Minibinder substitutions against ribosomal-protein-alanine N-acetyltransferase

This site on ribosomal-protein-alanine N-acetyltransferase posed a mixed chemical problem. Nonpolar side chains lay close to charged residues and exposed backbone, so a binder had to cover greasy surface without leaving polar groups buried and unpaired. All structures and outcomes here came from a structure prediction model rather than measurement, and real binding may differ.

Target sequence: MLADGDVVLRPIKLRDQRAWREVNRRNRDWLRPWEATIPPPTPSGPIAHRPTYRQMVRHLRSEANAGRMLPFVIEYQGRLVGQLTVAGITWGSMCSGHVGYWVDQAVAGRGVMPTAVALVVDHCFRTVGLHRIEVCIRPENGPSRRVVEKLGFREEGLRPRYLHIDGAWRDHLVFALTAEEAPDGLLNRWRRAHSRGRSSDGPRNPQNTPGNPA

Starting 72-residue minibinder: SAKEELFSALVKVVGSEDDARELFLMLMDRGPKAENGIELVKSYAENIGATPEEHLRRLKAFIRFLAMMAND

A model of the two together, with the target as the first chain:
């Protein structure tokens, strides 16, 4: 469990199904522009289906069991309000992973997502031992870009047609941070930026193009 | 047995029976699926150049996460 104030990250569980479905249903139009979608089938490829919640959680558990993912839910004041997954964890000469996330519109602008990203990045660098974290963001997603920019991620380039999002292959900007670029931690960096009396200063609608599995 | 295989793999990766026993007990607290633990340990053994201390640190972080996820 990772926590700062009212913001908590904990592992996703099968018992979260009702809360997860309620938040997703209420936020469908809000999340759709950033939501991973199934590309058209290839002639020789498998027929892909949108997973049920149980299928999604079992897949996330399988990936975590293999050491490739850390799938969290985000709680705010004891309620499930979002999801954050560290995915693509690769060791050896890379020691890197990438982060995908979404948050309930009802808590947008309260600093929930910046706090959650800071908590997980600090955990990845200090506890897990990753060297590098990436966040891939559609250029059109201004709020998500502001989250990572305020946390000090560097823009490294463009990945043309990187992920199938909202019905098509979409371009993504790559933002990255290495452990030596945050020696005092991202949570401290966010707190210093936030302490100037701007409690409503969190980005509105901070969704990214997820590394979250479908 | 799968449990004996898991413990032996842990000793090999972290280089200490005491550290391996700590990780083994943390992993068994999740329930009876030692086979999942074997997959995790094998995945981390692929980290060429990692020290036993680095393996221990990384395995602790993931095993703690898995234990929390399994508690329903």
């Amino acid at each position: 469990m990772l926590a700062d104030g009212d913001v908590v990250l904990r592992p996703i569980k099968l018992r979260d199904q009702r809360a997860w479905r309620e938040v997703n249903r209420r936020n469908r139009d809000w999340l759709r522009p950033w939501e991973a979608t199934i590309p058209p089938p290839t002639p020789s490829g498998p027929i892909a289906h949108r997973p049920t919640y149980r299928q999604m959680v079992r897949h996330l558990r399988s990936e975590a069991n293999a050491g490739r993912m850390l799938p969290f839910v985000i709680e705010y004041q004891g309620r499930l309000v979002g999801q954050l997954t560290v995915a693509g964890i690769t060791w050896g000469s890379m020691c890197s992973g990438h982060v995908g996330y979404w948050v309930d519109q009802a808590v947008a602008g309260r600093g929930v997502m910046p706090t959650a990203v800071a908590l997980v990045v600090d955990h990845c660098f200090r506890t897990v031992g990753l060297h590098r974290i990436e966040v891939c963001i559609r250029p059109e997603n201004g709020p998500s870009r502001r989250v990572v920019e305020k946390l000090g991620f560097r823009e490294e380039g463009l990945r043309p047609r990187y992920l199938h999002i909202d019905g098509a292959w979409r371009d993504h900007l790559v933002f990255a941070l290495t452990a030596e670029e945050a020696p005092d931690g991202l949570l401290n960096r966010w707190r210093r930026a936030h302490s100037r009396g701007r409690s409503s200063d969190g980005p509105r609608n901070p969704q990214n193009t997820p590394g979250n599995p479908a | 047995s799968a449990k004996e295989e898991l413990f032996s793999a842990l000793v090999k990766v972290v280089g200490s029976e005491d550290d391996a026993r700590e990780l083994f007990l943390m992993l068994m607290d999740r329930g009876p699926k030692a086979e999942n633990g074997i997959e995790l340990v094998k995945s981390y053994a692929e980290n060429i150049g990692a020290t036993p201390e680095e393996h221990l640190r990384r395995l602790k972080a993931f095993i703690r996460f898995l234990a929390m996820m399994a508690n329903d």

Each mutant was made from, and compared with, the incumbent, meaning the best design at that point.

With p.Arg57Ala + p.Arg58Lys + p.Leu66Tyr, computed binding went down sharply. In binder helix 4, Arg57 had grazed the target around Thr127, Arg58 had rested on target Trp91, and Leu66 on target Ala64 and Asn65. Tyrosine may have been too bulky against that target helix, but the mutant could not be placed reliably, and no single substitution could be blamed.

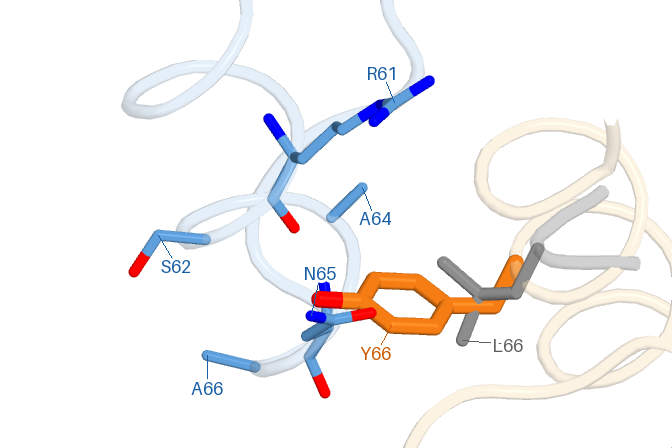
Binder p.Leu66Tyr is overlaid on the incumbent's pose near target Ala64 and Asn65, with the old side chain gray, the new one orange and target residues blue. Here and below, any dashes link polar atoms that lie close in one sampled model; a bond that most other predictions lack is treated as absent in the text.

The pair p.Ala61Ile + p.Met69Val sent computed binding far down. Binder Ala61 had sat against target Thr127 and Val128, while Met69 had reached target Pro11 and Arg61. No trustworthy complex emerged. Both replacements branch at the beta carbon, which could have strained helix 4, and valine also lacks methionine's reach.

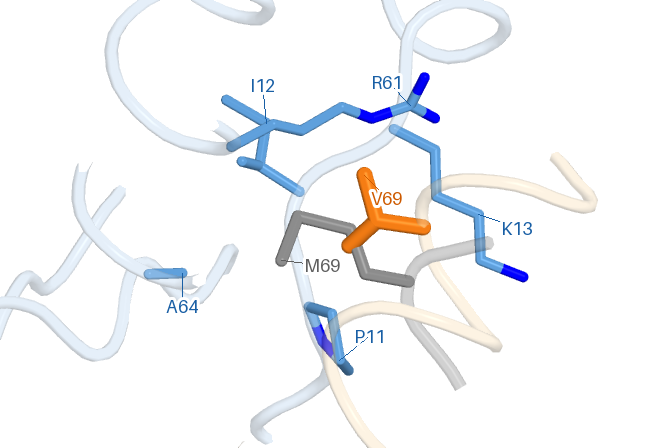
Binder p.Met69Val is overlaid on the incumbent's pose beside target Pro11 and Arg61.

For p.Met68Glu, computed binding went up, and this mutant became the incumbent. Near the end of binder helix 4, methionine had lain against target Met1 and Pro11. Glutamate kept both contacts and added a hydrogen bond to the Met1 backbone. Its methylenes probably preserved the packing while its carboxylate satisfied an exposed polar group.

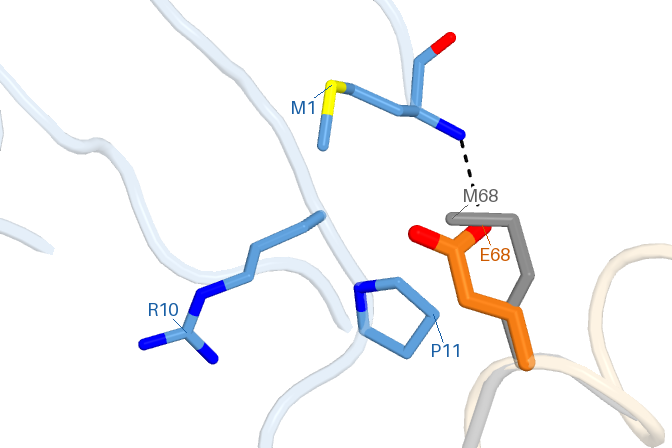
Binder p.Met68Glu is shown with target Met1, Arg10 and Pro11.

On its own, p.Arg58Val brought computed binding down steeply. The binder's arginine had leaned on Trp91 in a target loop, and with valine the model found no dependable arrangement. A short, branched side chain presumably could not span the gap from helix 4 to the target.

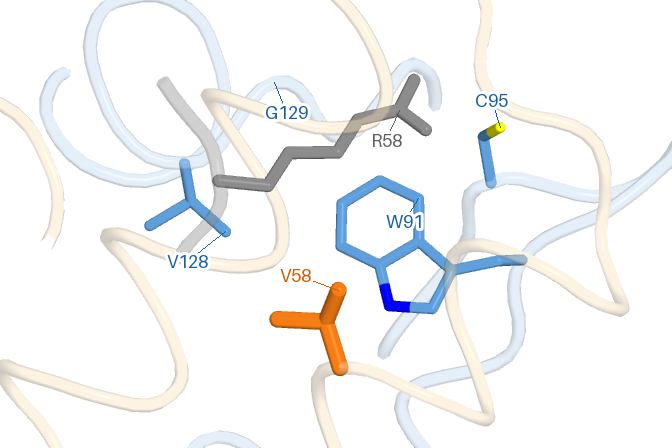
Binder p.Arg58Val is overlaid on the incumbent's pose near target Trp91 and Val128.

After p.Ser43Leu + p.Phe65Gln + p.Glu68Val, computed binding went far down. Binder Phe65 had covered target Pro11, Leu70, Pro71 and Phe72, a nonpolar patch of strand residues likely to suit glutamine poorly. Valine could not reproduce the Glu68 side-chain hydrogen bond, and leucine added bulk where Ser43 had skimmed target Ala66. These effects could not be separated, and the new contacts were uncertain.

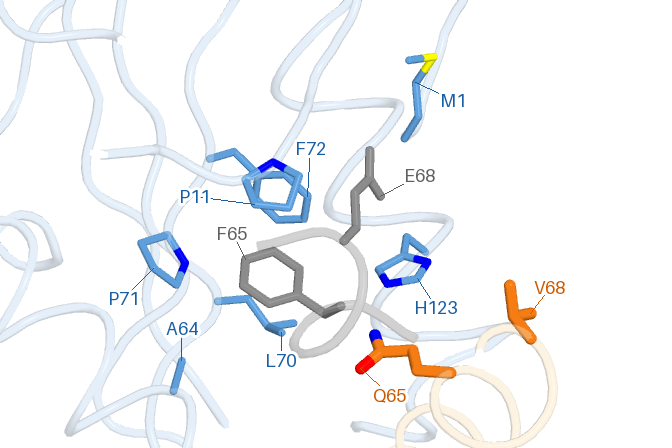
Binder p.Phe65Gln + p.Glu68Val is overlaid on the incumbent's pose by target Met1, Pro11 and Phe72.

The mutant p.Ser43Tyr + p.Tyr44Trp + p.Arg58Tyr took computed binding down heavily. Binder Tyr44, in helix 3, and Arg58 had both touched target Trp91, and Ser43 had lain by target Ala66. Three large aromatic replacements may have crowded this region, although there was no reliable structure in which to check.

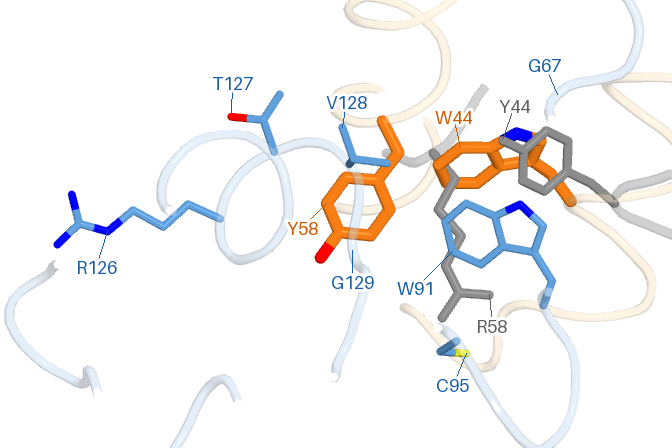
Binder p.Tyr44Trp + p.Arg58Tyr appears with target Trp91, Cys95 and Val128.

With p.Arg57Tyr + p.Leu66His, computed binding went down a long way, and the binder's placement became uncertain. Its Arg57 had only brushed target Arg126, Thr127 and Gly129, so losing leucine's fit against target Ala64 and Asn65 seemed the likelier cause. As in the first mutant, however, positions 57 and 66 had changed together.

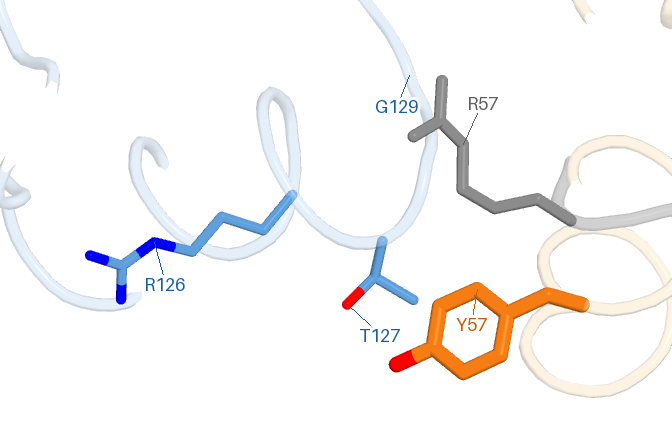
Binder p.Arg57Tyr is drawn beside target Arg126, Thr127 and Gly129.

Two methionines, p.Phe65Met + p.Glu68Met, drove computed binding sharply down. The binder gave up both its ring on the target's nonpolar patch and the carboxylate that had bonded to target Met1, and no convincing complex resulted. Since the starting design had docked with Met68, suspicion fell mainly on position 65.

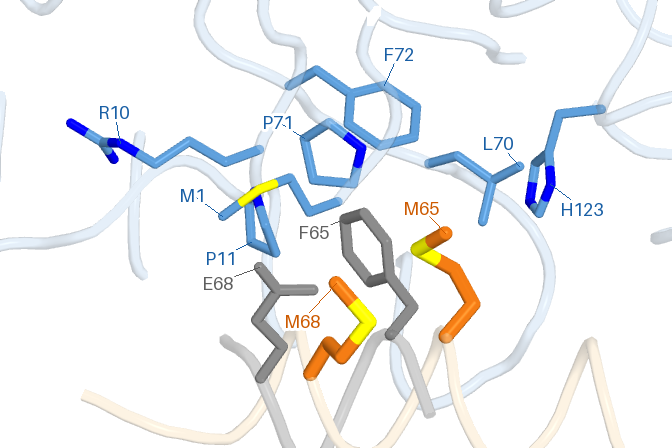
Binder p.Phe65Met + p.Glu68Met is shown with target Met1, Pro11, Leu70 and Phe72.

Tested alone, p.Phe65Met sent computed binding far down as well, again without a settled pose. Binder Glu68 was still present, so replacing the phenylalanine was sufficient. Methionine is hydrophobic too, which suggested that the target patch preferred a broad, rigid ring to a flexible chain.

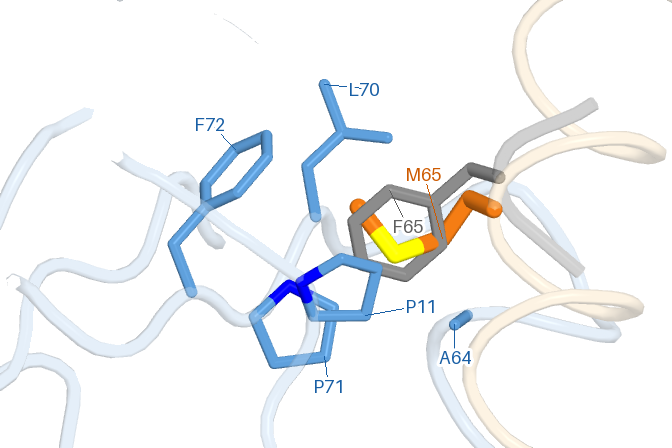
Binder p.Phe65Met appears among target Pro11, Leu70, Pro71 and Phe72.

Under p.Arg57His + p.Glu68Asn, computed binding went down severely. Asparagine is shorter than glutamate and uncharged, so it may have missed the backbone of target Met1. The binder also lost the arginine that had skirted target Thr127. The model could not position this mutant with confidence, and either substitution might have been responsible.

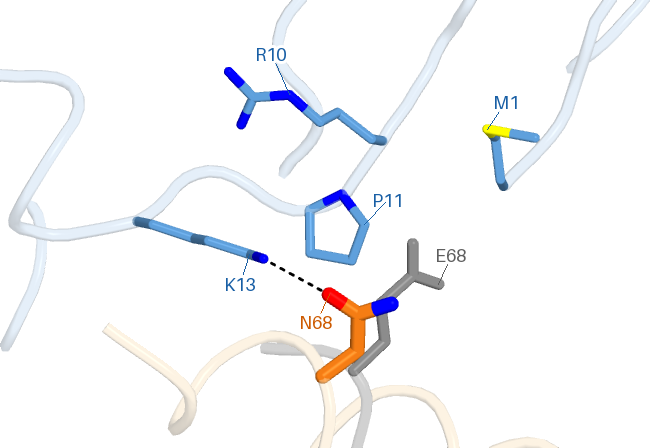
Binder p.Glu68Asn is drawn with target Met1, Arg10 and Pro11.

The helix 3 pair p.Glu39Phe + p.Tyr44Asn left computed binding about level and was not carried forward. Binder Phe39 settled against target Ala66, which glutamate had scarcely reached, while Asn44 lost tyrosine's contact with target Trp91. Either the gain offset the loss or neither mattered much.

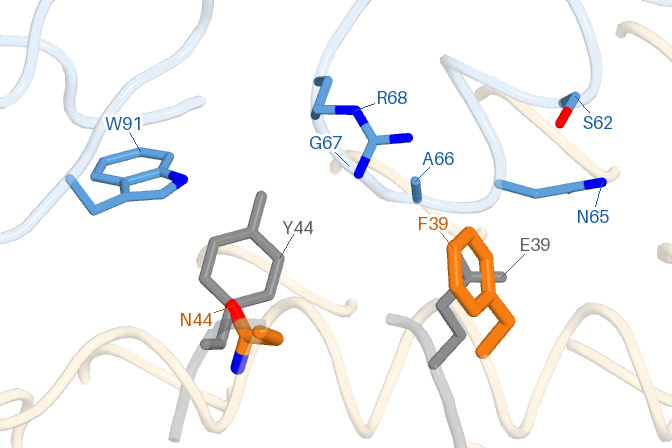
Binder p.Glu39Phe + p.Tyr44Asn is shown with target Ala66, Arg68 and Trp91.

With p.Asn36Thr + p.Phe62Met, computed binding was essentially unchanged, and the incumbent stayed. Binder Thr36 touched target Asn65 as asparagine had, and Met62 kept target Gly67 and Leu70 but lost Ile89. Elsewhere, binder Pro32 met target Asn65, and binder Arg58 hydrogen-bonded to the backbone of target Gly129. In this combination, a ring at position 62 appeared dispensable.

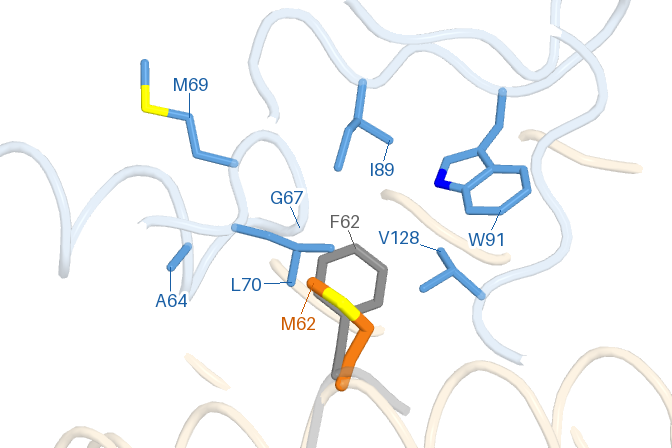
Binder p.Phe62Met appears beside target Gly67, Leu70 and Ile89.

The combination p.Phe65Leu + p.Asp72Tyr pulled computed binding far down and left no credible pose. The binder's terminal Asp72 had touched target Lys13, hydrogen-bonded to the Leu14 backbone and formed a salt bridge with Arg61. Tyrosine removed that charge, while leucine probably covered the nonpolar patch less fully than phenylalanine. Either could have explained the drop.

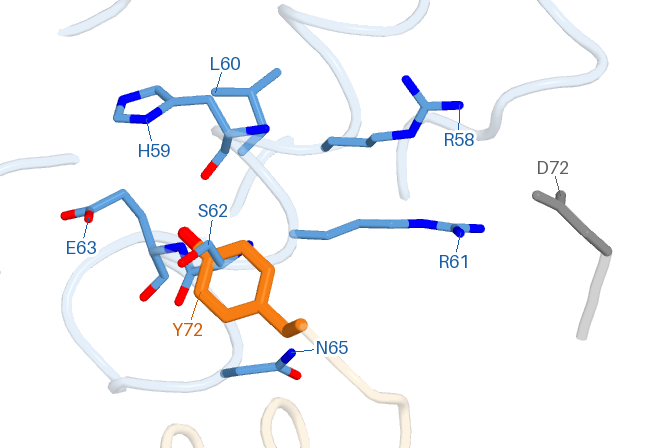
Binder p.Asp72Tyr is overlaid on the incumbent's pose near target Arg61, Ser62 and Asn65.

With p.Ser43Thr + p.Phe62His, computed binding went up sharply, and both substitutions were kept. Binder Thr43 hydrogen-bonded to the backbone of target Ala66, which the incumbent's serine had only skimmed. His62 gave up phenylalanine's contacts with target Leu70 and Ile89 for a hydrogen bond to the backbone of target Ala64. Both new side chains lay against target Gly67. Helix ends commonly expose unpaired carbonyls, so two donors plausibly suited the end of this target helix, though neither was tested alone.

The binder also gained a salt bridge from Glu39 to target Arg68, a hydrogen bond between the backbones of Glu46 and target Gly92, and packing of Asp72 against target Leu14. Its Ala61 eased away from target Thr127.

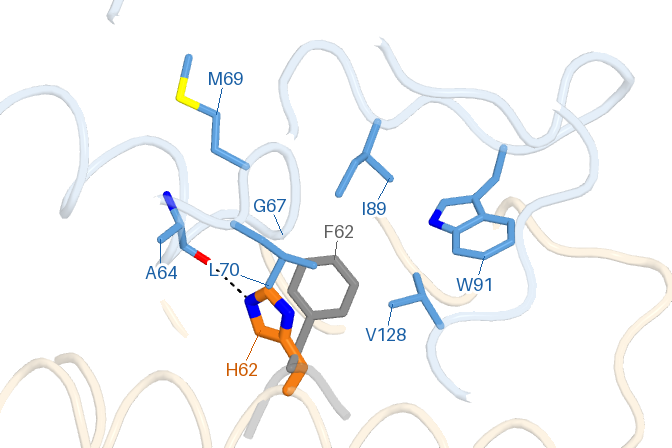
Binder p.Phe62His is shown with target Ala64, Gly67 and Leu70.

For p.Leu40Phe + p.His62Tyr + p.Leu66Arg, computed binding went down steeply. Binder Leu40 had lightly touched target Asn65 through Gly67, His62 had bonded to the target Ala64 backbone, and Leu66 had rested alongside. Larger side chains at all three positions may have crowded this helix end, but the predicted complex was too uncertain to tell.

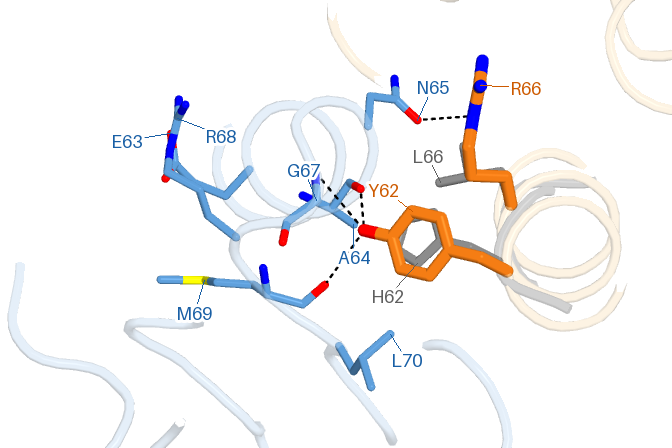
Binder p.His62Tyr + p.Leu66Arg is drawn with target Ala64, Asn65 and Gly67.

Repeated on the incumbent carrying Thr43 and His62, p.Phe65Met brought computed binding down, though less drastically than before. Methionine held target Pro11 and Leu70 but lost Pro71 and Phe72, and binder His62 slipped off target Gly67. The added polar contacts perhaps kept the binder in place without making up for the ring.

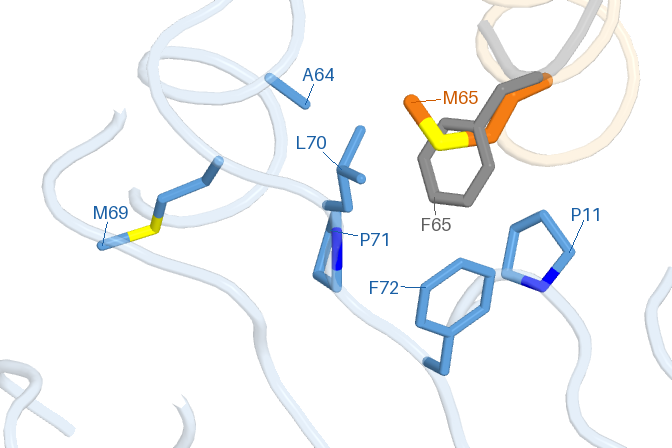
Binder p.Phe65Met is shown against target Pro11, Leu70, Pro71 and Phe72.

After p.Leu25Asp + p.Arg30Ile + p.Pro32Phe, computed binding went up, giving a new incumbent. Positions 25 and 30, in binder helix 2, made no lasting target contact before or after, and Phe32, in the following loop, lay against target Asn65 as proline had. Binder Asp72 gained a salt bridge with target Arg15, but the contacts of the substituted residues did not explain the improvement.

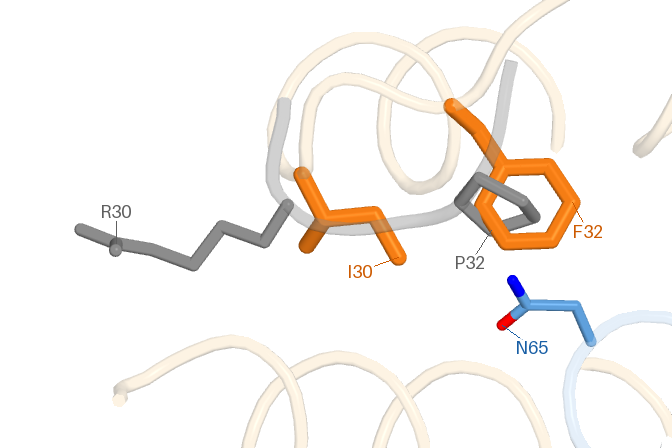
Binder p.Arg30Ile + p.Pro32Phe appears with target Asn65.

The mutant p.Leu40Thr + p.Ala61Tyr + p.Phe65Glu sent computed binding far down and could not be docked convincingly. A carboxylate on the target's nonpolar patch was the likeliest trouble. Binder Leu40 and Ala61 had made only glancing contacts, around target Ala66 and Thr127 respectively, although tyrosine's bulk could also have interfered.

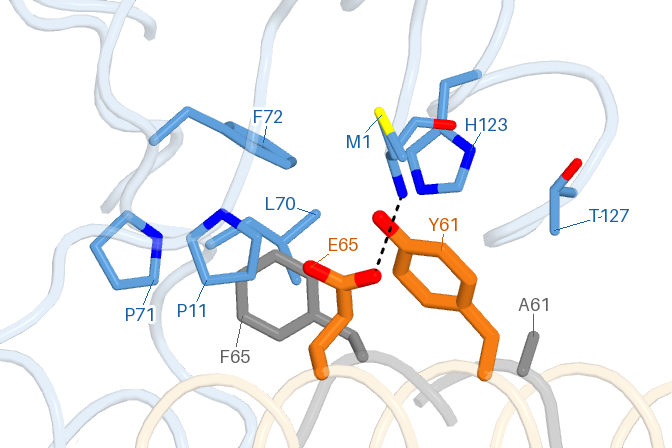
Binder p.Ala61Tyr + p.Phe65Glu is drawn with target Pro11, Leu70, Phe72 and Thr127.

The best design carried p.Leu25Asp + p.Arg30Ile + p.Pro32Phe + p.Ser43Thr + p.Phe62His + p.Met68Glu. Its computed binding was far above the starting design's, and its interface was predicted with confidence.

Final sequence: SAKEELFSALVKVVGSEDDARELFDMLMDIGFKAENGIELVKTYAENIGATPEEHLRRLKAHIRFLAEMAND

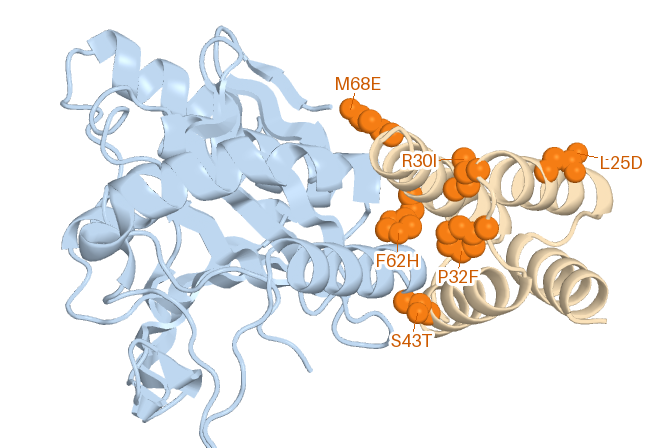
The whole final complex is shown with the target pale blue, the binder pale orange and the side chains that differ from the start as orange spheres.

The predictions favored an interface carried by binder helix 4, with Phe65 spread over target Pro11, Leu70, Pro71 and Phe72, flanked by nonpolar Leu66 and Met69 and supported by a long Arg58. Around that core they favored side chains that paired with target backbone: Glu68 at target Met1, and Thr43 with His62, tested only together, at target Ala66 and Ala64. Acidic binder Glu39 and Asp72 met target arginines at the rim. The clearest things to avoid were losing the ring at position 65 and shortening position 58 to valine. Added bulk at positions 61 and 66, or a large residue at 43, also accompanied lower predicted binding, though always alongside other substitutions.